# Reshaping a minibinder for an anti-sigma factor antagonist

The starting design is an 83-residue minibinder that lays one strand alongside a strand of its target, an anti-sigma factor antagonist from Micromonosporaceae.

Target sequence: MRATITEHRPDVAVLHLRGELDADTSNELRVVLAELLERPVPRIVVDLTELKFCDSIGLSTFIISKEVIVARGGWLSFASADPFLTKLLRTVGLSRYFAIFPEVDDAIAAGQL

Starting design: MDLFELGFVFYGLRKTDDPYILIVGPADDPDYKNPEDYGINFYITPNKKVSYEIKKKAFKNYSKKKVEKIAKKIEKRIKERLQ

Predicted complex (target, then binder):
Amino acid sequence: MRATITEHRPDVAVLHLRGELDADTSNELRVVLAELLERPVPRIVVDLTELKFCDSIGLSTFIISKEVIVARGGWLSFASADPFLTKLLRTVGLSRYFAIFPEVDDAIAAGQL
Amino acid sequence: MDLFELGFVFYGLRKTDDPYILIVGPADDPDYKNPEDYGINFYITPNKKVSYEIKKKAFKNYSKKKVEKIAKKIEKRIKERLQ
């Protein structure tokens, strides 16, 4: 798995995931998220467009981090340019926990409201 | 969607060229290290075809017949959501 961060503006981080997110790779994600969680009010878009696999253990990292983020007044949402992946993630119930947007820019715009 | 009210939970999702693979299994069976070998694999294509394969021959607290019944229910729910 590869996780990279781009700054869209000083107060929003876009976390790009590539490859596979599972129990073996979730530690890499935890390190990157810990750095983002040093921000007083974290605002994070997780871009899933290039993710090829995710399991429940890998996704649990985001659930735990969201609790901390929301407590600080921030937010965490997902974006994916793959509309069928988005539909499947909604079908399995991920949208009950996270907002999922078709593009990173949509997620950023929704968070600024 | 009520996929998980039957004691079954999301194990994983794999994106391939064709198909996408949704993996589901019982919440009380902890062997997640190779989910594609241990769950019910739902093969889902963008043109709405859904099929499944039960990869694990025995689940700790579920008979083979009960797992087959649950797999058919989940398959139906997936097809309805993709309509």
């Amino acid at each position: 798995m590869r996780a990279t961060i781009t700054e869209h503006r000083p107060d929003v981080a876009v976390l790009h995931l590539r490859g596979e997110l599972d129990a073996d790779t979730s530690n890499e994600l935890r390190v990157v998220l810990a750095e983002l969680l040093e921000r007083p009010v974290p605002r994070i878009v997780v871009d899933l467009t290039e993710l090829k696999f995710c399991d429940s253990i890998g996704l649990s990292t985001f659930i735990i981090s969201k609790e901390v983020i929301v407590a600080r007044g921030g937010w965490l949402s997902f974006a994916s340019a793959d509309p069928f992946l988005t539909k499947l993630l909604r079908t399995v119930g991920l949208s009950r926990y996270f907002a999922i947007f078709p593009e990173v820019d949509d997620a950023i715009a929704a968070g600024q409201l | 969607m009520d996929l998980f009210e039957l004691g079954f939970v999301f194990y994983g999702l794999r994106k391939t060229d064709d198909p996408y693979i949704l993996i589901v299994g019982p919440a009380d069976d902890p062997d997640y290290k190779n989910p594609e070998d241990y769950g019910i694999n739902f093969y889902i294509t963008p043109n709405k075809k859904v099929s499944y394969e039960i990869k694990k021959k025995a689940f700790k607290n579920y008979s083979k017949k009960k797992v087959e019944k649950i797999a058919k229910k989940i398959e139906k729910r997936i097809k309805e959501r993709l309509q």

Binder residues Tyr11, Leu13 and Lys15 form backbone hydrogen bonds with target Ser56, Cys54 and Lys52, respectively. Nearby, the binder's sheet and the end of its helix cover a largely hydrophobic target helix bearing Phe84, Leu88 and Val92.

All structures and changes in binding described here are predictions, not measurements. Each trial makes substitutions in the working design, the best binder so far, and is judged against it.

1. What happens with proline in place of Gly12, arginine in place of Lys15 and tryptophan in place of Tyr32? Gly12 grazes the target strand, Lys15 pairs with target Lys52 and forms a salt bridge with target Asp82, and Tyr32 touches target Ile57. Predicted binding is greatly reduced. The binder shifts, Arg15 finds no stable partner and Trp32 makes only glancing contact. Proline lacks a backbone NH and may disrupt strand pairing, though its effect is not isolated.

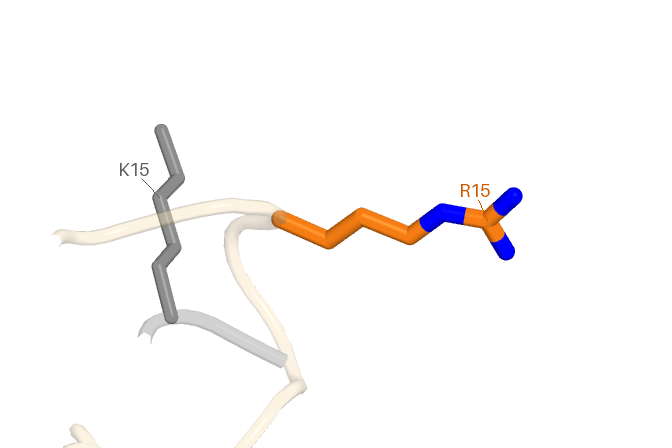
Arginine in place of Lys15, with the old binder overlaid on the new pose; old side chains are gray, new ones orange and target residues blue, though none is near enough to appear here. In every panel, a dashed line is a polar contact in that particular model; the text goes by what most predictions agree on, which may be fewer bonds.

2. How does the binder fare with glutamine in place of Phe10, glutamate in place of Arg14 and leucine in place of Arg81? On the pairing strand, Phe10 covers target Asp55, Ser56, Leu59 and Val92, while Arg14 forms a salt bridge with target Glu20. Helical Arg81 meets target Thr91. This is expected to be a much weaker binder. Gln10 adds hydrogen bonds but loses most of the ring's packing, and Glu14 loses the bridge and probably repels target Glu20. Leu81 keeps the old contact.

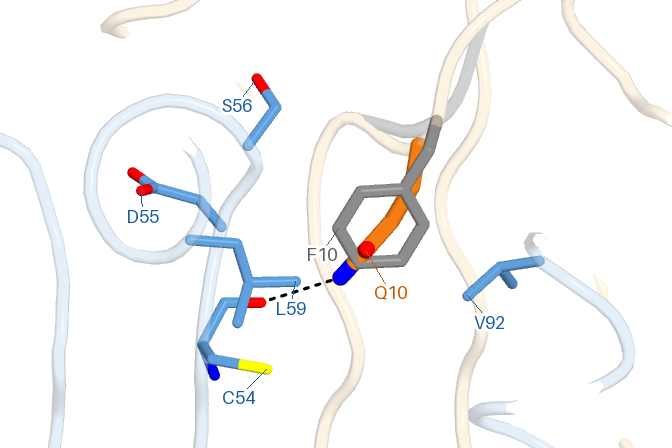
Glutamine in place of Phe10, beside target Cys54, Ser56, Leu59 and Val92.

3. What about tyrosine in place of Phe4, histidine in place of Arg14 and leucine in place of Ile44? Loop residue Phe4 has no regular partner, Arg14 contacts target Glu20 and Phe53, and Ile44, on the third strand, meets target Phe84 and Leu88. The set is predicted to destabilize the complex severely. Tyr4 stays unengaged and the packing at positions 14 and 44 survives, leaving the missing salt bridge as the likeliest cause. Histidine is shorter than arginine and usually neutral.

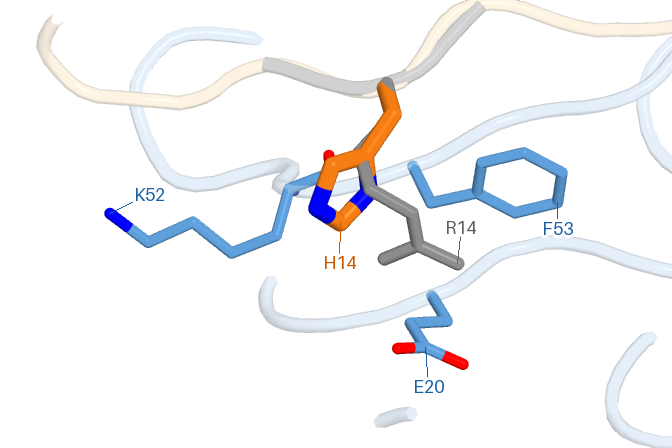
Histidine in place of Arg14, with target Glu20, Lys52 and Phe53.

4. What comes of serine in place of Met1, phenylalanine in place of Leu3 and lysine in place of Pro46? All lie in loops: Met1 rests on target Thr91, Pro46 on target Phe84, and Leu3 has no lasting contact. Predicted binding is improved, and this becomes the working design. Ser1 brushes the target, Phe3 stays unengaged and Lys46 still meets target Phe84. Binder Arg81 gains a hydrogen bond to the backbone of target Thr91, which may help, but no single substitution can claim the gain.

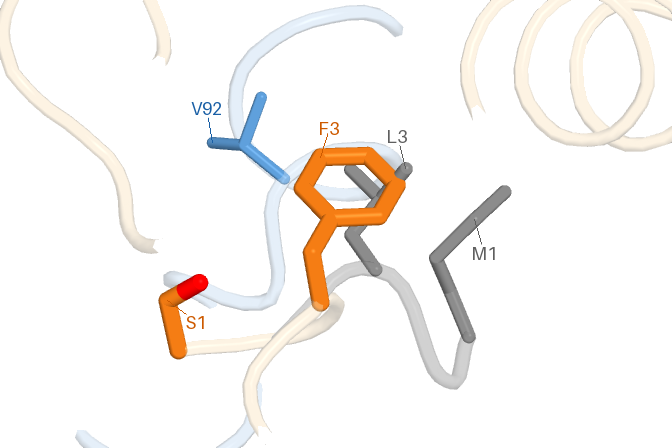
Serine in place of Met1 and phenylalanine in place of Leu3 near target Val92, with the old binder overlaid on the new pose.

5. Does binding change with tyrosine in place of both Phe10 and Ile23, and phenylalanine in place of Leu82? Phe10 sits against target Leu59 and its neighbors, second-strand Ile23 skims target Phe53, and helical Leu82 touches and hydrogen-bonds to target Lys87. A weaker binder is expected. Tyr10 adds a hydrogen bond and the other rings add packing, although position 82 loses its backbone bond. The contacts do not clearly explain the decline.

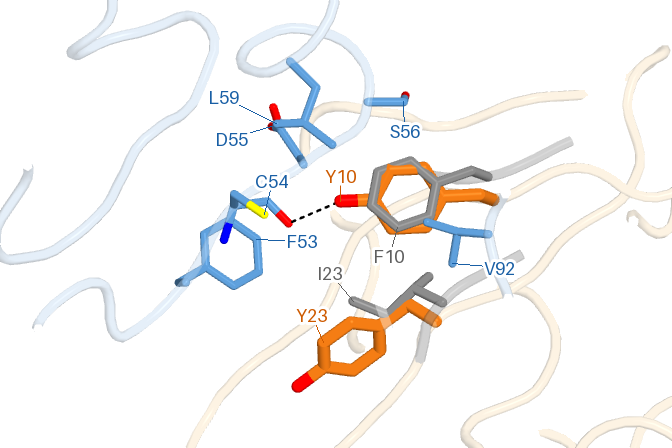
Tyrosines in place of Phe10 and Ile23, with target Phe53, Cys54, Leu59 and Val92.

6. What follows from valine in place of Pro30 and leucine in place of both Ile74 and Ile78? Pro30, in a loop, and Ile74, in the helix, make no sustained target contact, while Ile78 just reaches target Thr91. These substitutions are predicted to stabilize the complex and are carried forward. Leu78 lightly touches target Leu88, Thr91 and Val92. Binder Pro35 and Leu82 gain packing while binder Phe10 and Leu13 lose some, so the benefit may come indirectly, from how the binder settles.

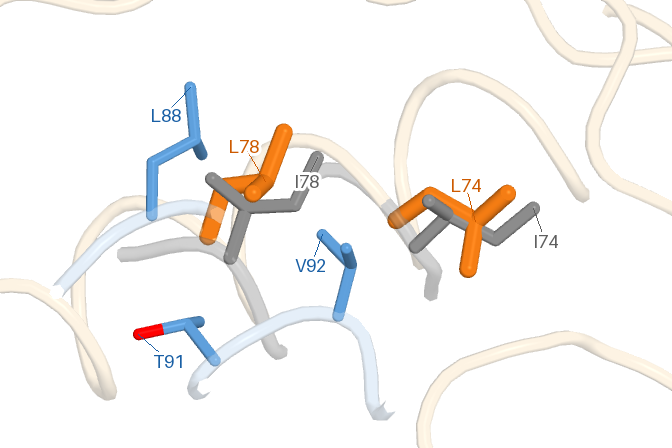
Leucines in place of Ile74 and Ile78, with target Leu88, Thr91 and Val92.

7. How do threonine in place of Ser1, leucine in place of Phe10 and phenylalanine in place of Leu22 play out? Ser1 grazes target Arg96, Phe10 covers target Asp55, Ser56 and Leu59, and second-strand Leu22 brushes target Val92. Predicted binding is sharply reduced. Thr1 and Phe22 gain contacts, but Leu10 keeps only target Leu59, and binder Ile44 leaves target Phe84. Leucine probably cannot replace the ring's broad face.

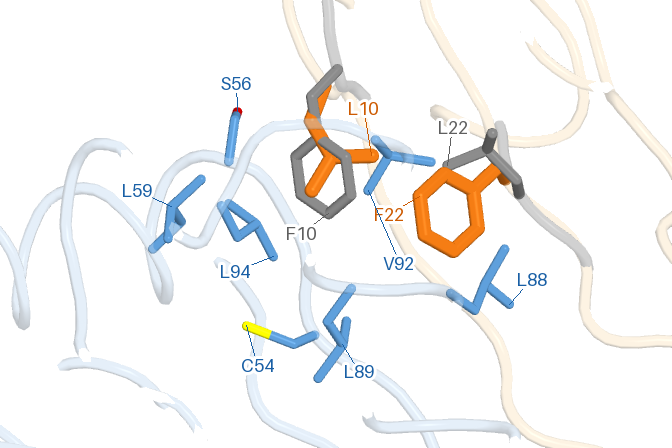
Leucine in place of Phe10 and phenylalanine in place of Leu22, among target Ser56, Leu59, Leu88 and Val92.

8. What is the effect of leucine in place of Pro35, alanine in place of Gly39 and aspartate in place of Asn47? Of these loop residues, only Pro35 consistently touches the target, at Phe53. Predicted binding is essentially unchanged, so the working design stays. Leu35 meets target Asp55 instead. Binder Lys15 regains its salt bridge while hydrogen bonds to target Lys87 disappear, perhaps an even trade.

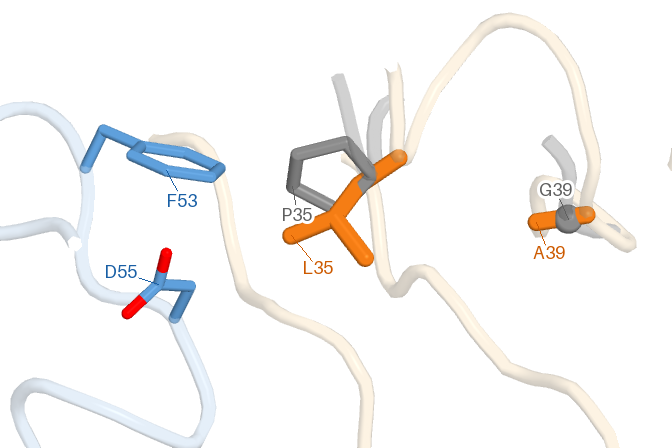
Leucine in place of Pro35 and alanine in place of Gly39, with target Phe53 and Asp55.

9. Where do leucine in place of both Tyr11 and Phe59, and threonine in place of Val67, lead? Tyr11 pairs through its backbone with target Ser56, whereas Phe59 in a loop and Val67 in the helix have no regular target partner. They are predicted to destabilize the complex. Leu11 preserves the backbone bond, but binder Pro35 and Leu82 lose packing while other contacts appear. The cause is unclear and could lie within the binder's fold.

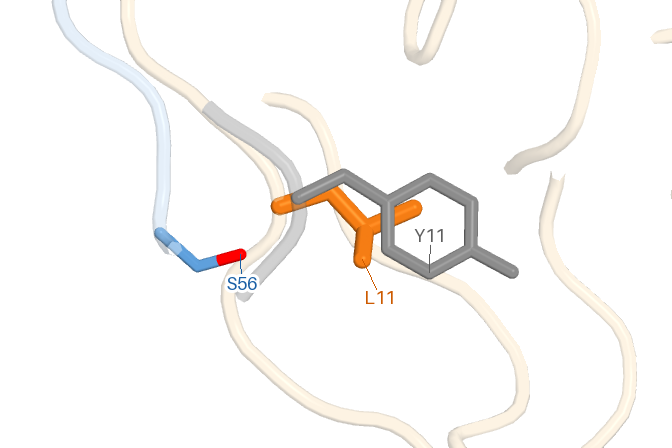
Leucine in place of Tyr11, next to target Ser56.

10. What if the binder has valine in place of Gly12, histidine in place of Tyr20 and tryptophan in place of Tyr32? Gly12 skims the target strand and Tyr32 meets target Ile57. Second-strand Tyr20 hydrogen-bonds to target Asp82 and lies against target Phe84, Leu85 and Leu88. The result is expected to be a far weaker binder. It cannot be placed reliably, so its contacts are unknown. Valine might crowd the paired strands, and histidine offers less hydrophobic surface than tyrosine.

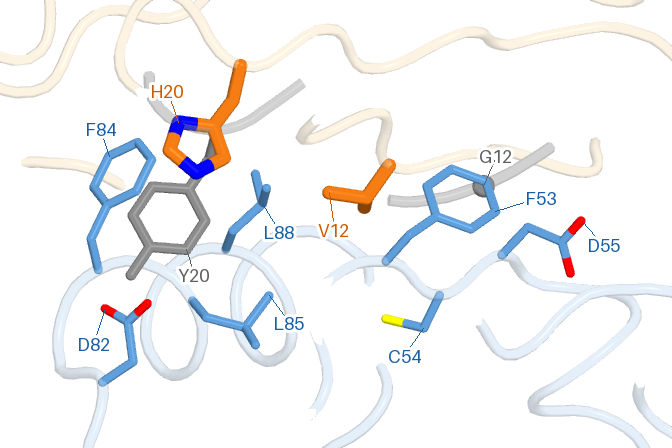
Histidine in place of Tyr20 and valine in place of Gly12, with target Cys54, Asp82, Phe84 and Leu88.

11. How does the complex respond to tyrosine in place of Phe4, isoleucine in place of Leu13 and threonine in place of Ile23? Phe4 now grazes target Val92, Leu13 pairs with target Cys54, and Ile23 rests on target Phe53. Predicted binding holds about level, and the substitutions are not kept. Tyr4 hydrogen-bonds to the backbone of target Val92, and Ile13 stays paired while touching target Leu88. These gains may offset the contact that Thr23 gives up.

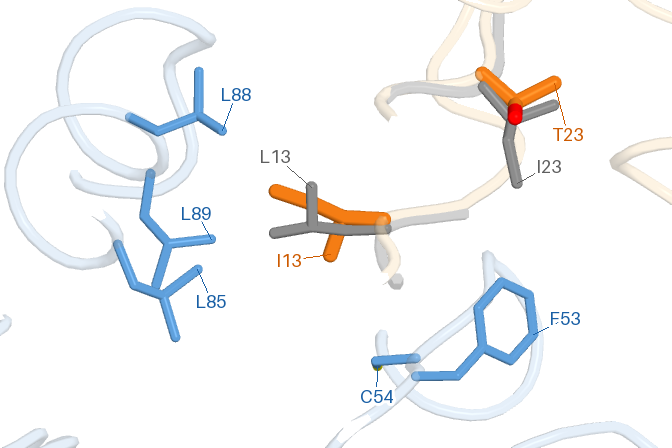
Isoleucine in place of Leu13 and threonine in place of Ile23, with target Phe53, Cys54 and Leu88.

12. What do methionine in place of Leu13, glutamine in place of Arg14 and asparagine in place of Arg81 do? The old residues engage target Cys54, Glu20 and Thr91, respectively. A large destabilization of the complex is predicted. Met13 adds packing against target Leu88 and Leu89, and Asn81 adds a backbone hydrogen bond. Neutral Gln14 still touches target Phe53 but cannot form the salt bridge, a loss that probably outweighs those additions.

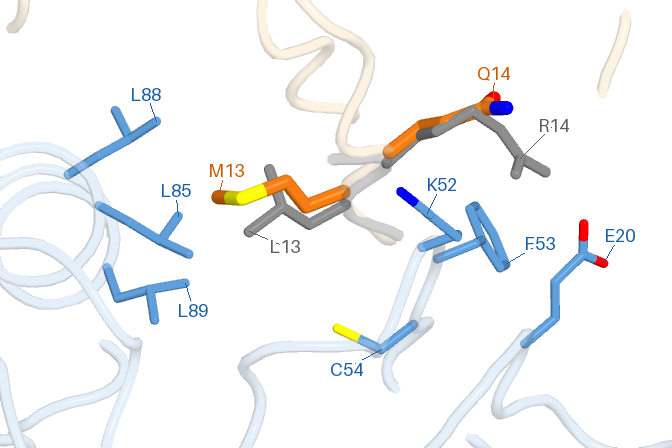
Methionine in place of Leu13 and glutamine in place of Arg14, with target Glu20, Phe53, Leu88 and Leu89.

13. And threonine in place of Val9, lysine in place of Arg77 and asparagine in place of Gln83? Strand residue Val9 and helical Arg77 lack persistent target contacts, while the backbone of Gln83 hydrogen-bonds to target Lys87. Predicted binding is much the same, and the working design stands. Asn83 loses that bond, but binder Phe10, Leu13 and Lys15 gain contacts that may compensate.

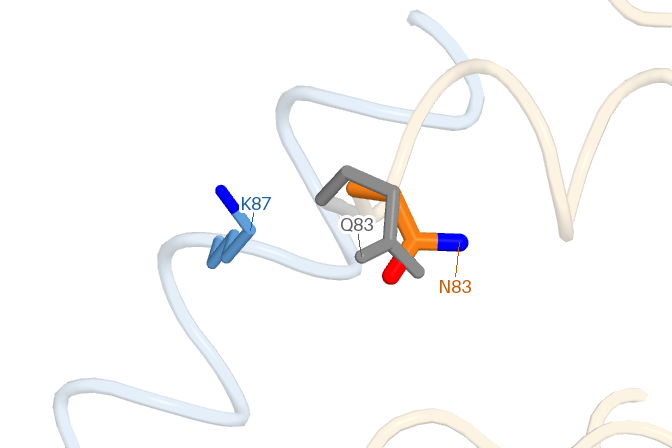
Asparagine in place of Gln83, with target Lys87.

14. What results from tyrosine in place of Phe3, glycine in place of Phe10 and lysine in place of Arg14? Phe3 now lies against target Val92, Phe10 covers target Asp55, Ser56 and Leu59, and Arg14 bridges to target Glu20. Predicted binding is heavily reduced. No dependable arrangement of the complex emerges. Removing the side chain at position 10 is a plausible cause, so whether lysine could serve at position 14 remains open.

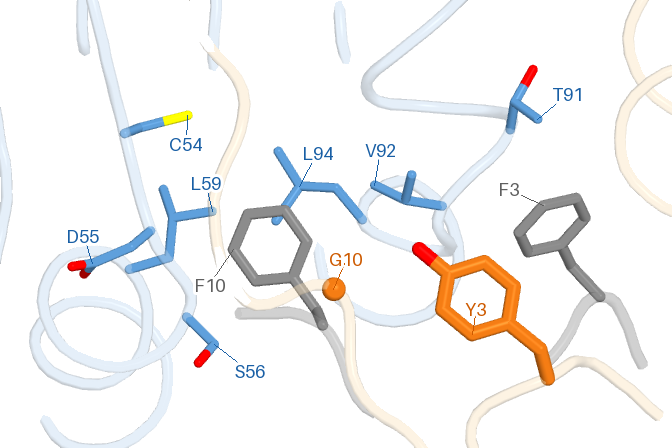
Glycine in place of Phe10 and tyrosine in place of Phe3, with target Asp55, Ser56, Leu59 and Val92.

15. How about leucine in place of both Phe3 and Arg81, with arginine in place of Lys15? Phe3 touches target Val92, Arg81 touches target Thr91, and Lys15 hydrogen-bonds to the target backbone at Thr49 and Lys52. This variant is expected to be a weaker binder. Arg15 keeps those bonds and adds links to target Leu48 and Asp82, and Leu81 holds its contact. However, Leu3 disengages and binder Ile44 leaves target Leu88, so lost hydrophobic packing may be responsible.

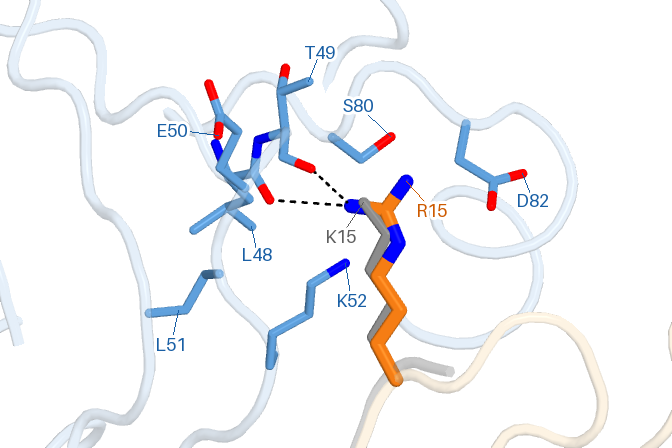
Arginine in place of Lys15, among target Leu48, Thr49, Lys52 and Asp82.

16. What changes with tyrosine in place of Phe10, proline in place of Leu13 and methionine in place of Leu82? Phe10 covers the patch around target Ser56, Leu13 pairs with target Cys54, and Leu82 contacts target Lys87, Leu88 and Thr91. The combination is predicted to destabilize the complex greatly. The binder moves: Tyr10 takes over the pairing with target Cys54, and binder Tyr11 and Arg14 lose their partners, though Met82 remains on the target helix. Proline's inability to donate a backbone hydrogen bond is the likely trigger.

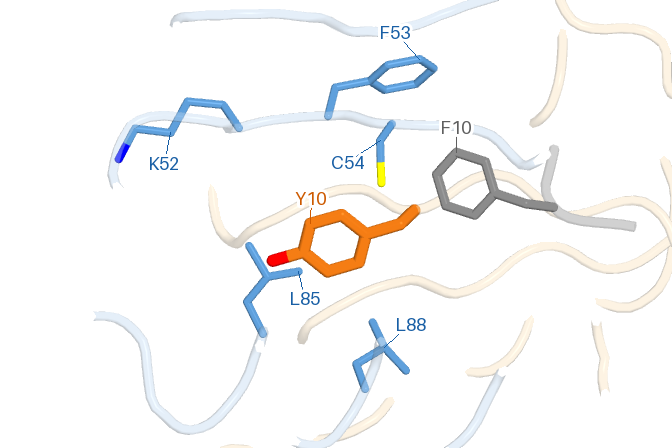
Tyrosine in place of Phe10 near target Phe53, Cys54, Leu85 and Leu88, with the old binder overlaid on the new pose.

17. How does the design do with methionine in place of Lys15 and isoleucine in place of both Lys46 and Leu78? Lys15 bonds to target Thr49 and Lys52, Lys46 now forms a salt bridge with target Asp82, and Leu78 skims the target helix. A much weaker binder is expected. Met15 gains hydrophobic contacts but drops the bond to target Thr49, Ile78 loses touch, and the salt bridges from binder positions 14 and 46 vanish. Extra packing apparently cannot replace these polar links.

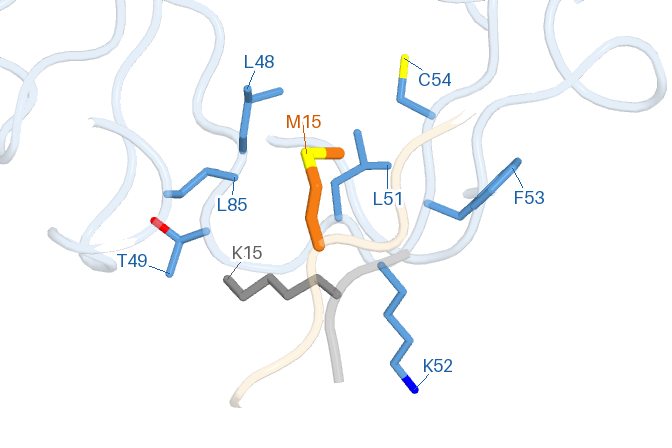
Methionine in place of Lys15, with target Thr49, Leu51, Lys52, Phe53 and Leu85.

The best design overall comes from trial 6 and is expected to be a stronger binder than the start. It carries Ser1, Phe3 and Lys46 from trial 4, together with Val30, Leu74 and Leu78.

Final design: SDFFELGFVFYGLRKTDDPYILIVGPADDVDYKNPEDYGINFYITKNKKVSYEIKKKAFKNYSKKKVEKIAKKLEKRLKERLQ

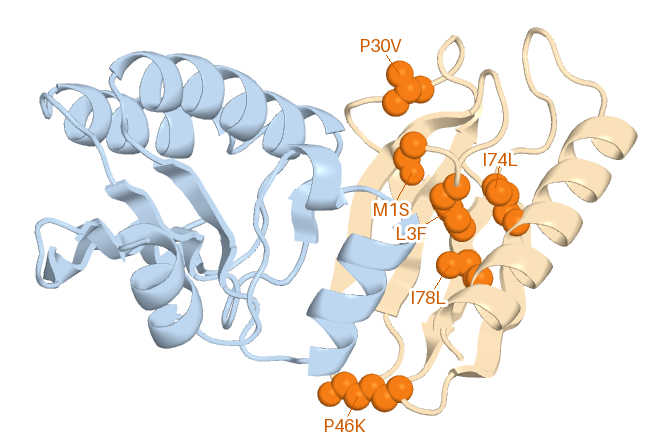
The final complex, with the target pale blue, the binder pale orange and side chains that differ from the start as orange spheres.

What does this target want from a binder? Substitutions always came in groups, so preferences at single positions are inferences. The predictions favor an intact strand whose backbone pairs with the target at binder positions 11, 13 and 15. Isoleucine appears tolerable at 13, but proline at 12 or 13 accompanies a displaced binder. Glycine is the safest choice at 12, although both alternatives were tested alongside tryptophan at 32.

Along that strand, the predictions favor phenylalanine at 10 to cover target Ser56 and Leu59, arginine at 14 to reach target Glu20, and lysine at 15 beside the target loop. Every trial replacing any of these reduces predicted binding, even when the replacement is chemically similar.

Against the target helix, they favor keeping binder Tyr20, which combines ring packing with a hydrogen bond to target Asp82, and hydrophobic side chains at binder positions 3, 44 and 82. Binder Lys46 suits its spot by touching target Phe84 while offering a charge to target Asp82. The predicted gains come from the surrounding loops and helix with the pairing strand's sequence left alone, and the trade to avoid is giving up that strand's ring, charges or backbone bonds for more contacts elsewhere.